The starting design is a nanobody set against a bacterial endonuclease/exonuclease/phosphatase domain-containing protein.

Target sequence: MLCWNVAKLTLNASYKKFTDLLIEEFDFDILLLQEVKKSLSHELELHDYSYILSPNIETKKHIFGVLSAFRASCESEISLLTKKQELKYTTHKISLITHHKLSNGKTLLVVNLHAINFVHNRDFKYELEYIYLAIKSHKEAMIVAGDFNTWNLKRVHYLQEFADSLSLKRVGFSDESNIKKIFANSLDYIFYRDLNLIYSEVIESKKISDHNPIIAKFGY

Starting nanobody: QVQLVEYGGGSVQAGGYLRLSCVASGSTDGILLMGWYRQAPGKERELVASIGVLGSTEYADSVKGRFTISRDNAKNTVYLQMNSLKPEDTAVYYCAATDYRDLDENYWGQGTQVTVSS

Here is the predicted structure of the unmutated complex.
Amino acid sequence: MLCWNVAKLTLNASYKKFTDLLIEEFDFDILLLQEVKKSLSHELELHDYSYILSPNIETKKHIFGVLSAFRASCESEISLLTKKQELKYTTHKISLITHHKLSNGKTLLVVNLHAINFVHNRDFKYELEYIYLAIKSHKEAMIVAGDFNTWNLKRVHYLQEFADSLSLKRVGFSDESNIKKIFANSLDYIFYRDLNLIYSEVIESKKISDHNPIIAKFGY
Amino acid sequence: QVQLVEYGGGSVQAGGYLRLSCVASGSTDGILLMGWYRQAPGKERELVASIGVLGSTEYADSVKGRFTISRDNAKNTVYLQMNSLKPEDTAVYYCAATDYRDLDENYWGQGTQVTVSS
């Protein structure tokens, strides 16, 4: 799988070339993208992937949101807007929940998360609690990944409490210094349970996004 | 579907303490927020404190540092510890719960009277 905040650059030629090379090398089953920009008049070109875009902002020509792309069938999806707006721009953040049937007959629940940023830490925790209730009844394999906007230690602590409440493990990376950080805190995470982590990597995108892609491969 | 029952109301002298509890029953798996509102005579119902399913808290400014909310999810119970009580805290205290599936509606208890004499 790939998790990446693409910083609204999905229509950029350098983004497309870089993404095509990554897909060719790693052959991802699932892409979880945040800050996706899409033209209202055109579909995104994502090889043979099906995708769901869950919008949080619409302009005259573009929509913005989170995008989950997959090659396997999606059984169902749920979009969750944040309860709180960020500042006076009247913006919400969004999470997308998708369900996928595995070859062992079990269902994988996948969360593509872009967390609320410009609010009190209590409201950040409240939004994690909202997601927790939406997914806690799922008892099988789970992936929760995205841009958590954990720019302070209190938010990192709340994120760890959220993960613990769901028995989620954090994917470790040998090169965590390349994950986008604010005040020495990582913003992007992959959590999982009832899967076996095979490998993980942070991919340098230097000029394409202010976030680097993070990747993981799981067995089940 | 959710029923709320309050306990622990009563009369105390100023500077005293009370502990309220509220037990939720019925379809409790979706309860995001539990908390306490109060209504004094001639005033509107106001939030006192709330607590989320994973422990996020909010307090009215008038009670910060004096009141503590806590939650036991295994018992579906919320508690309000009220210390350093003032006559201004005199009100009917209502337990409230919010289901994450319907955030515009609260379930309400019947209320319990708290009276603080000077």
């Amino acid at each position: 799988m790939l998790c990446w905040n693409v910083a609204k650059l999905t229509l950029n030629a350098s983004y497309k070339k870089f993404t095509d090379l990554l897909i060719e090398e790693f052959d991802f089953d699932i892409l979880l993208l945040q800050e996706v920009k899409k033209s209202l008049s055109h579909e995104l070109e994502l090889h043979d992937y099906s995708y769901i875009l869950s919008p949080n902002i619409e302009t005259k020509k573009h929509i913005f949101g989170v995008l989950s792309a997959f090659r396997a069938s999606c059984e169902s999806e749920i979009s969750l807007l944040t309860k709180k707006q960020e500042l006076k721009y009247t913006t919400h953040k969004i999470s997308l929940i998708t369900h996928h049937k595995l070859s062992n007959g079990k269902t994988l629940l996948v969360v593509n998360l872009h967390a609320i940023n410009f609010v009190h830490n209590r409201d950040f925790k409240y939004e994690l609690e909202y997601i927790y209730l939406a997914i806690k009844s799922h008892k099988e394999a789970m992936i929760v990944a995205g841009d958590f906007n954990t720019w302070n230690l209190k938010r990192v602590h709340y994120l760890q409490e959220f993960a613990d409440s769901l028995s989620l493990k954090r994917v470790g990376f040998s090169d965590e210094s390349n994950i986008k950080k604010i005040f020495a805190n990582s913003l992007d995470y992959i959590f999982y349970r009832d899967l076996n982590l095979i490998y993980s990597e942070v991919i340098e995108s230097k000029k394409i996004s202010d976030h680097n892609p993070i990747i993981a491969k799981f067995g089940y | 579907q959710v029923q709320l029952v309050e306990y622990g109301g009563g009369s105390v002298q100023a500077g005293g303490y009370l502990r309220l509890s509220c037990v939720a029953s019925g379809s409790t798996d979706g309860i995001l927020l539990m908390g306490w509102y109060r209504q004094a005579p001639g005033k509107e119902r106001e939030l006192v404190a709330s607590i989320g399913v994973l422990g996020s808290t909010e307090y009215a400014d008038s009670v910060k540092g004096r009141f503590t909310i806590s939650r036991d999810n295994a018992k579906n119970t919320v508690y309000l510890q009220m210390n350093s009580l003032k006559p201004e805290d005199t009100a009917v205290y209502y337990c409230a719960a919010t289901d994450y599936r319907d955030l515009d509606e609260n379930y309400w208890g019947q209320g319990t009277q708290v009276t603080v004499s000077s």

All structures and binding outcomes described here are computed, and none comes from an experiment. Residues are numbered sequentially along each chain, without an antibody numbering scheme.

The nanobody lies mainly along the target helix that carries R122 to L133. In CDR1, L32 rests against target Y126, E129 and L133, and L33 against Y126. In CDR2, residues V53 to S56 hydrogen-bond to target E129, L54 reaches Y132 and F162, and E58 forms a salt bridge with R122. In CDR3, Y100 lies against target Y130, L133 and A134, while L103 meets the loop residue K83. Each candidate is made from, and compared with, the best design so far, called the incumbent.

## Candidate 1: G30N+E58I

The affinity of G30N+E58I is estimated to be close to that of the starting design. Binder position 30 in CDR1 only grazes target L133, before and after. In CDR2, isoleucine gives up the salt bridge from E58 to target R122, which suggests that this pairing is dispensable, although neither swap is tested alone. The starting design remains the incumbent.

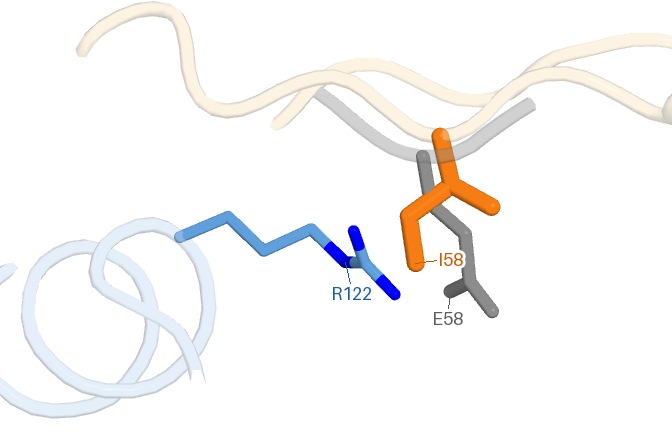
The E58I swap beside target R122, with the old side chain in gray, the new one in orange and the target in blue. The close-ups each come from a single predicted structure, whose polar contacts are dashed; the text counts only contacts that most of the models share.

## Candidate 2: L33A

With L33A, the modelled association is weaker than the incumbent's. Leucine at this CDR1 position lies against target Y126, and alanine probably offers the ring too little surface. The variant cannot be placed reliably on the target, so its contacts are unknown. The swap is dropped.

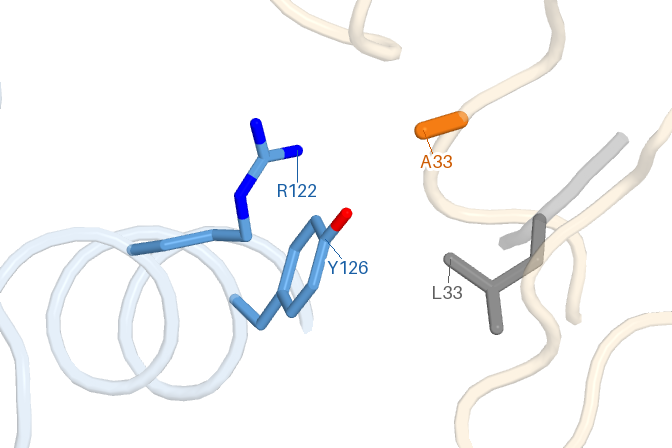
L33A with target R122 and Y126.

## Candidate 3: L32R

The predicted consequence of L32R for complex formation is a loss. Binder L32 sits among target Y126, E129 and L133. Arginine could in principle pair with E129, but no dependable binding geometry emerges, perhaps because a long, charged side chain suits this largely nonpolar patch poorly. Leucine stays.

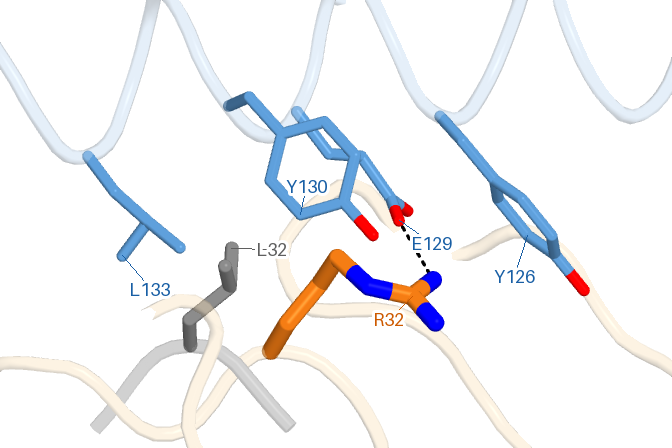
L32R with target Y126, E129, Y130 and L133.

## Candidate 4: L54M

Affinity for L54M is estimated to be far below the incumbent's. In CDR2, L54 fits against target E129, Y132 and F162, while its backbone hydrogen-bonds to K125 and E129. Methionine is also hydrophobic, yet leaves the complex without a trustworthy arrangement. The site may need leucine's branched shape, and the swap is discarded.

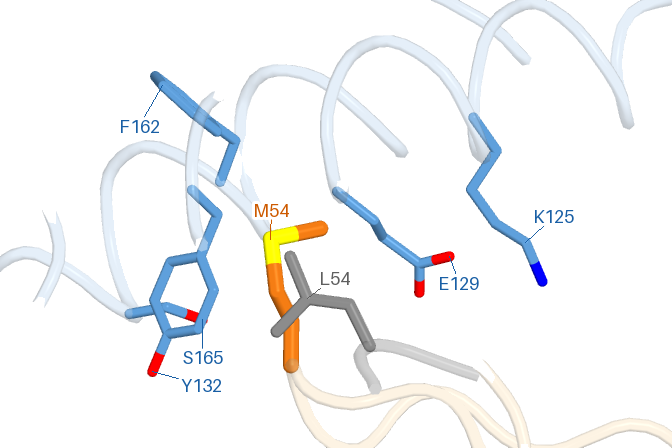
L54M with target K125, E129, Y132, F162 and S165.

## Candidate 5: L33D

In the L33D variant, binding is predicted to be stronger than in the incumbent. Aspartate keeps leucine's contact with target Y126, adds a hydrogen bond to it and forms a salt bridge with K125. These polar partners appear to outweigh the like charge of nearby E129.

The interface also readjusts. Binder Y100 gains target K83, and L103 gains K84 and Y126, while V53 leaves L133 and the L54 backbone loses its hydrogen bonds. L33D becomes the incumbent.

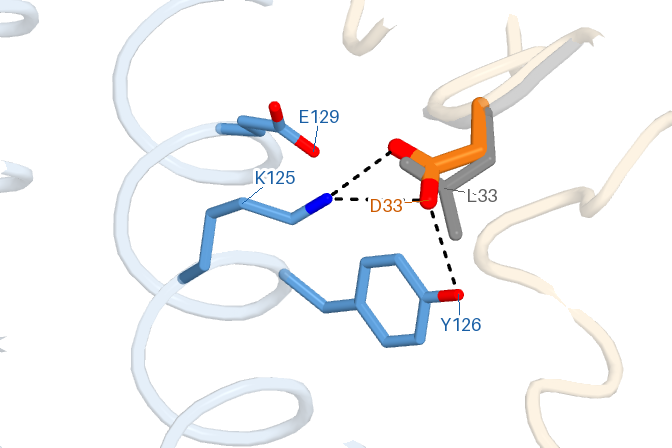
L33D with target K125, Y126 and E129, the old binder superimposed on the new pose.

## Candidate 6: D104Y

D104Y makes little predicted difference to complex formation. In the incumbent, CDR3 residue D104 forms a salt bridge with target K84, whereas tyrosine finds no lasting partner. A backbone hydrogen bond from binder V53 to target E129 may compensate, or the bridge may simply contribute little. Aspartate is retained.

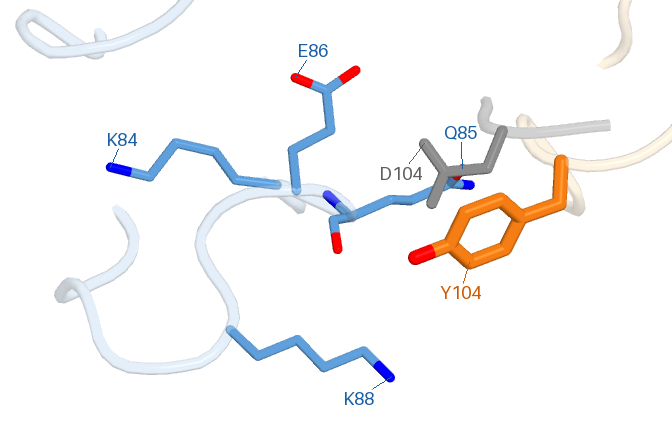
D104Y with target K84, Q85, E86 and K88.

## Candidate 7: L54P+T98A

The estimated affinity of L54P+T98A falls far short of the incumbent's, and the variant has no reliable placement. Proline constrains the CDR2 backbone and replaces the leucine that meets target E129, Y132 and F162, while T98 in CDR3 only brushes Y126. The L54M result makes position 54 the likelier cause, but the swaps are not separated here. Neither is kept.

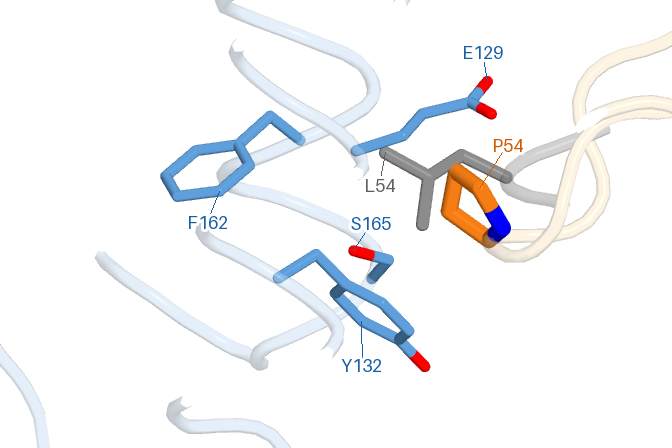
L54P with target E129, Y132, F162 and S165.

## Candidate 8: L103K

L103K is modelled to bind about as strongly as the incumbent. Lysine in CDR3 keeps leucine's contact with target Y126 but loses K83 and K84, as might be expected of a positive charge near other lysines. Binder V53 gains a backbone hydrogen bond to target E129, possibly offsetting this. The incumbent is unchanged.

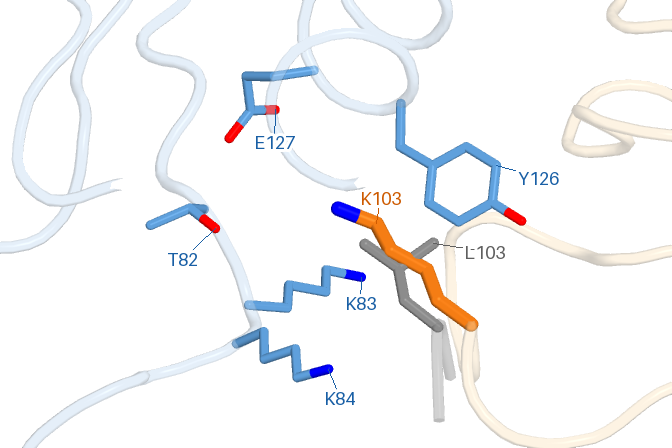
L103K with target T82, K83, K84, Y126 and E127.

## Candidate 9: Y100V+R101Q

For Y100V+R101Q, the computed effect on complex formation is a gain. Valine meets target K83 and Y130 just as tyrosine does, so these CDR3 contacts need no ring. R101 has no steady partner, glutamine touches K83 lightly, and binder L54 gains target E161. A smaller side chain at 100 or less positive charge near K83 could help, but neither swap can be credited alone. Both join L33D in the new incumbent.

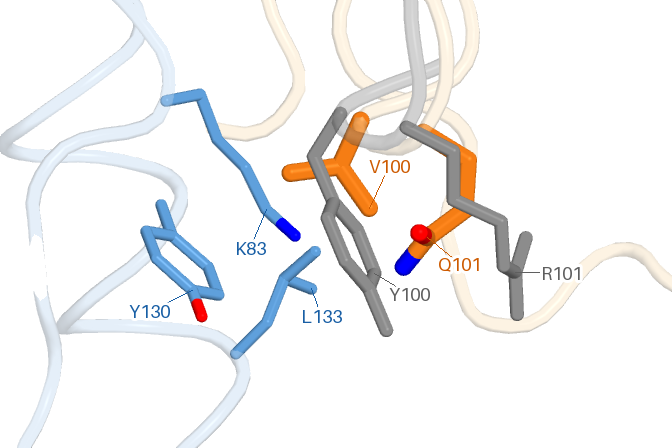
Y100V+R101Q with target K83, Y130 and L133.

## Candidate 10: L32E

L32E has a much lower estimated affinity than the incumbent, with no credible binding geometry. It replaces the leucine against target Y126, E129 and L133 with a carboxylate that E129 would probably repel. Since arginine also scores below leucine, the site seems to disfavor either charge. The swap is set aside.

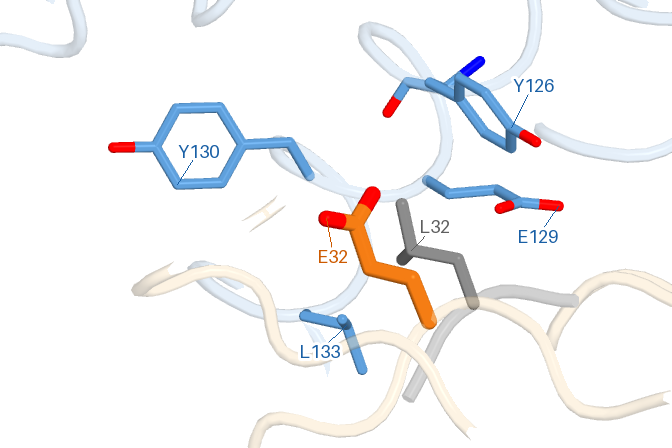
L32E with target Y126, E129, Y130 and L133.

## Candidate 11: L32V

With L32V, predicted binding is about as strong as the incumbent's. Valine holds target Y126 and E129 but no longer reaches L133, suggesting that nonpolar character matters more here than length. Elsewhere, binder D33 pairs with target R122 and Q101 hydrogen-bonds to K83, while L54 and S56 lose E161 and V100 loses K83. The incumbent keeps leucine.

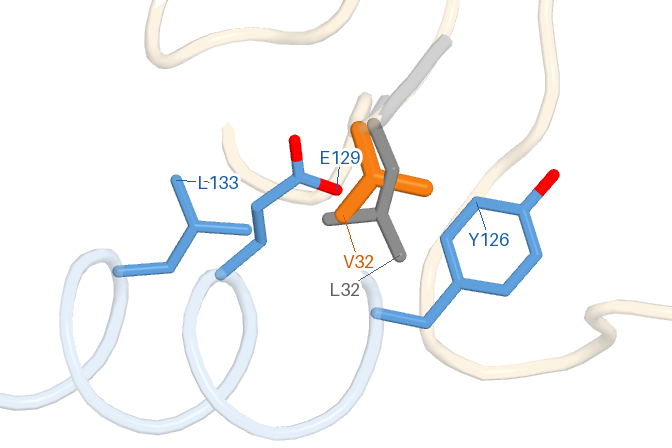
L32V with target Y126, E129 and L133.

## Candidate 12: D33G

The predicted effect of D33G on complex formation is a large loss. Glycine forfeits the salt bridge to target K125 and the hydrogen bond to Y126, and only skims the ring. Together with the alanine result, this implies that position 33 needs a side chain long enough to engage Y126. Aspartate stays.

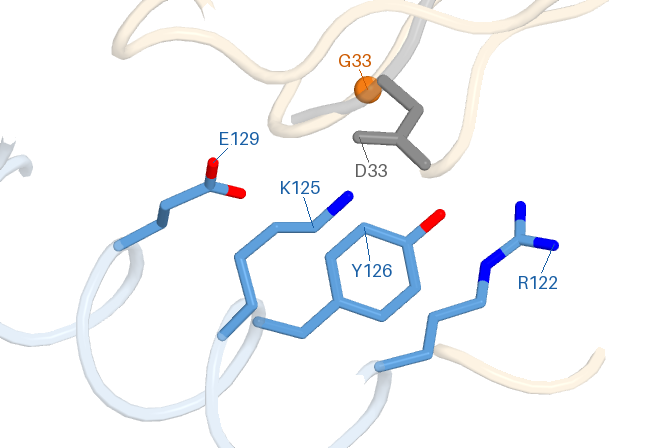
D33G with target R122, K125, Y126 and E129.

## Candidate 13: L103Y

The affinity of L103Y is estimated to exceed the incumbent's. Tyrosine preserves leucine's contacts with target K83, K84 and Y126, extends to D123 and E127, and hydrogen-bonds to E127. A broad ring with a polar tip appears well suited to bridging the target's loop and helix. Binder D104 also gains a salt bridge with target R122, though it now lies near the like charge of D123, and L32 loses L133. L103Y is carried forward into the incumbent.

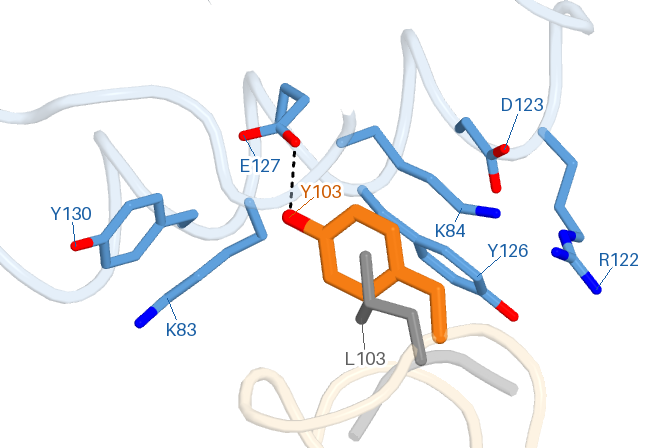
L103Y with target K83, K84, R122, D123, Y126, E127 and Y130.

## Candidate 14: Y103E

In the Y103E variant, modelled binding is much weaker than in the incumbent. Glutamate still meets target K83 and Y126, but loses the hydrogen bond to E127 and brings negative charge close to both D123 and E127. Binder D104 loses its bridge to target R122, and a new contact between V53 and target Y132 does not make up the difference. Because lysine is tolerated here, repulsion probably adds to the cost of removing the ring. Tyrosine is retained.

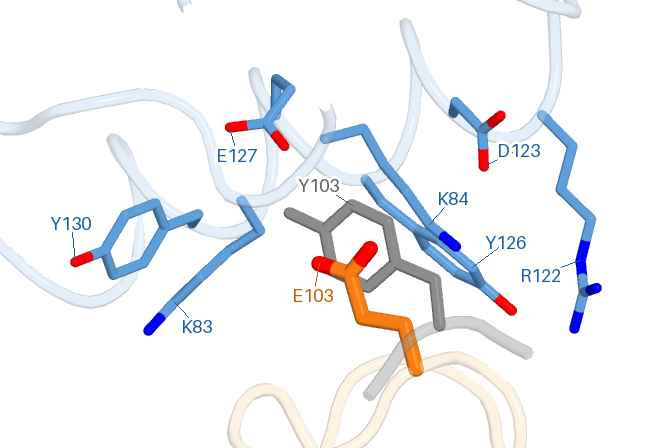
Y103E with target K83, K84, R122, D123, Y126, E127 and Y130.

## Candidate 15: I31L

I31L has essentially no predicted effect on complex formation. Both isomers make only glancing contact with target L133, so this CDR1 position probably lies too far to the edge for the change in shape to matter. The swap is not adopted.

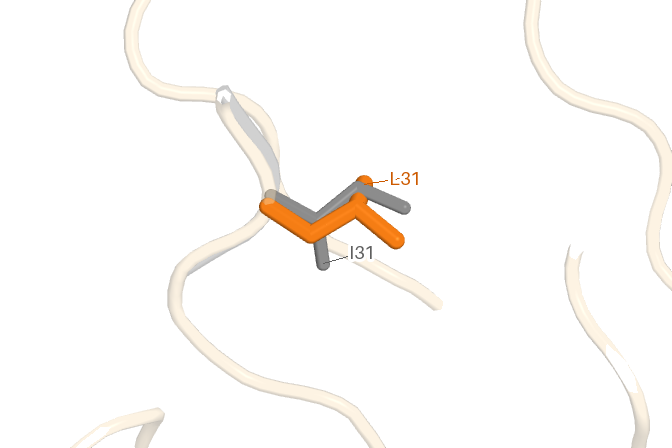
I31L, with no target residue close enough to be drawn.

## The final design and what the target favors

The best design overall is candidate 13, which carries L33D+Y100V+R101Q+L103Y. It is predicted to bind far better than the starting design, and its interface is modelled with confidence.

Final nanobody: QVQLVEYGGGSVQAGGYLRLSCVASGSTDGILDMGWYRQAPGKERELVASIGVLGSTEYADSVKGRFTISRDNAKNTVYLQMNSLKPEDTAVYYCAATDVQDYDENYWGQGTQVTVSS

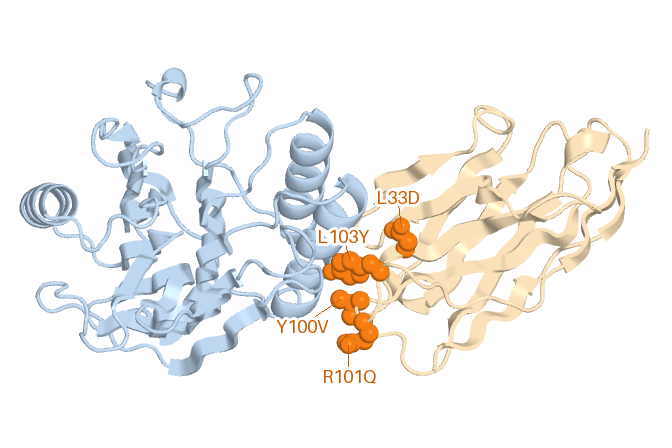
The whole final complex, with the target in pale blue, the binder in pale orange and the side chains that differ from the start as orange spheres.

The predictions favor a binder that surrounds target Y126 and matches the charges around it. Binder positions 32, 33, 54 and 103 appear to carry the interface. Position 32 calls for a nonpolar side chain, leucine or valine, against Y126 and E129. Position 33 does best with aspartate, which engages both K125 and Y126. Position 54 favors leucine against Y132 and F162, and position 103 favors tyrosine, spanning from K83 and K84 to E127. V100 with Q101 is favored as a pair, while the swaps tried at 30, 31, 58 and 104 make little difference.

The predictions argue against either charge at binder position 32, alanine or glycine at 33, methionine and probably proline at 54, and glutamate at 103, where the target's own acidic residues lie close by.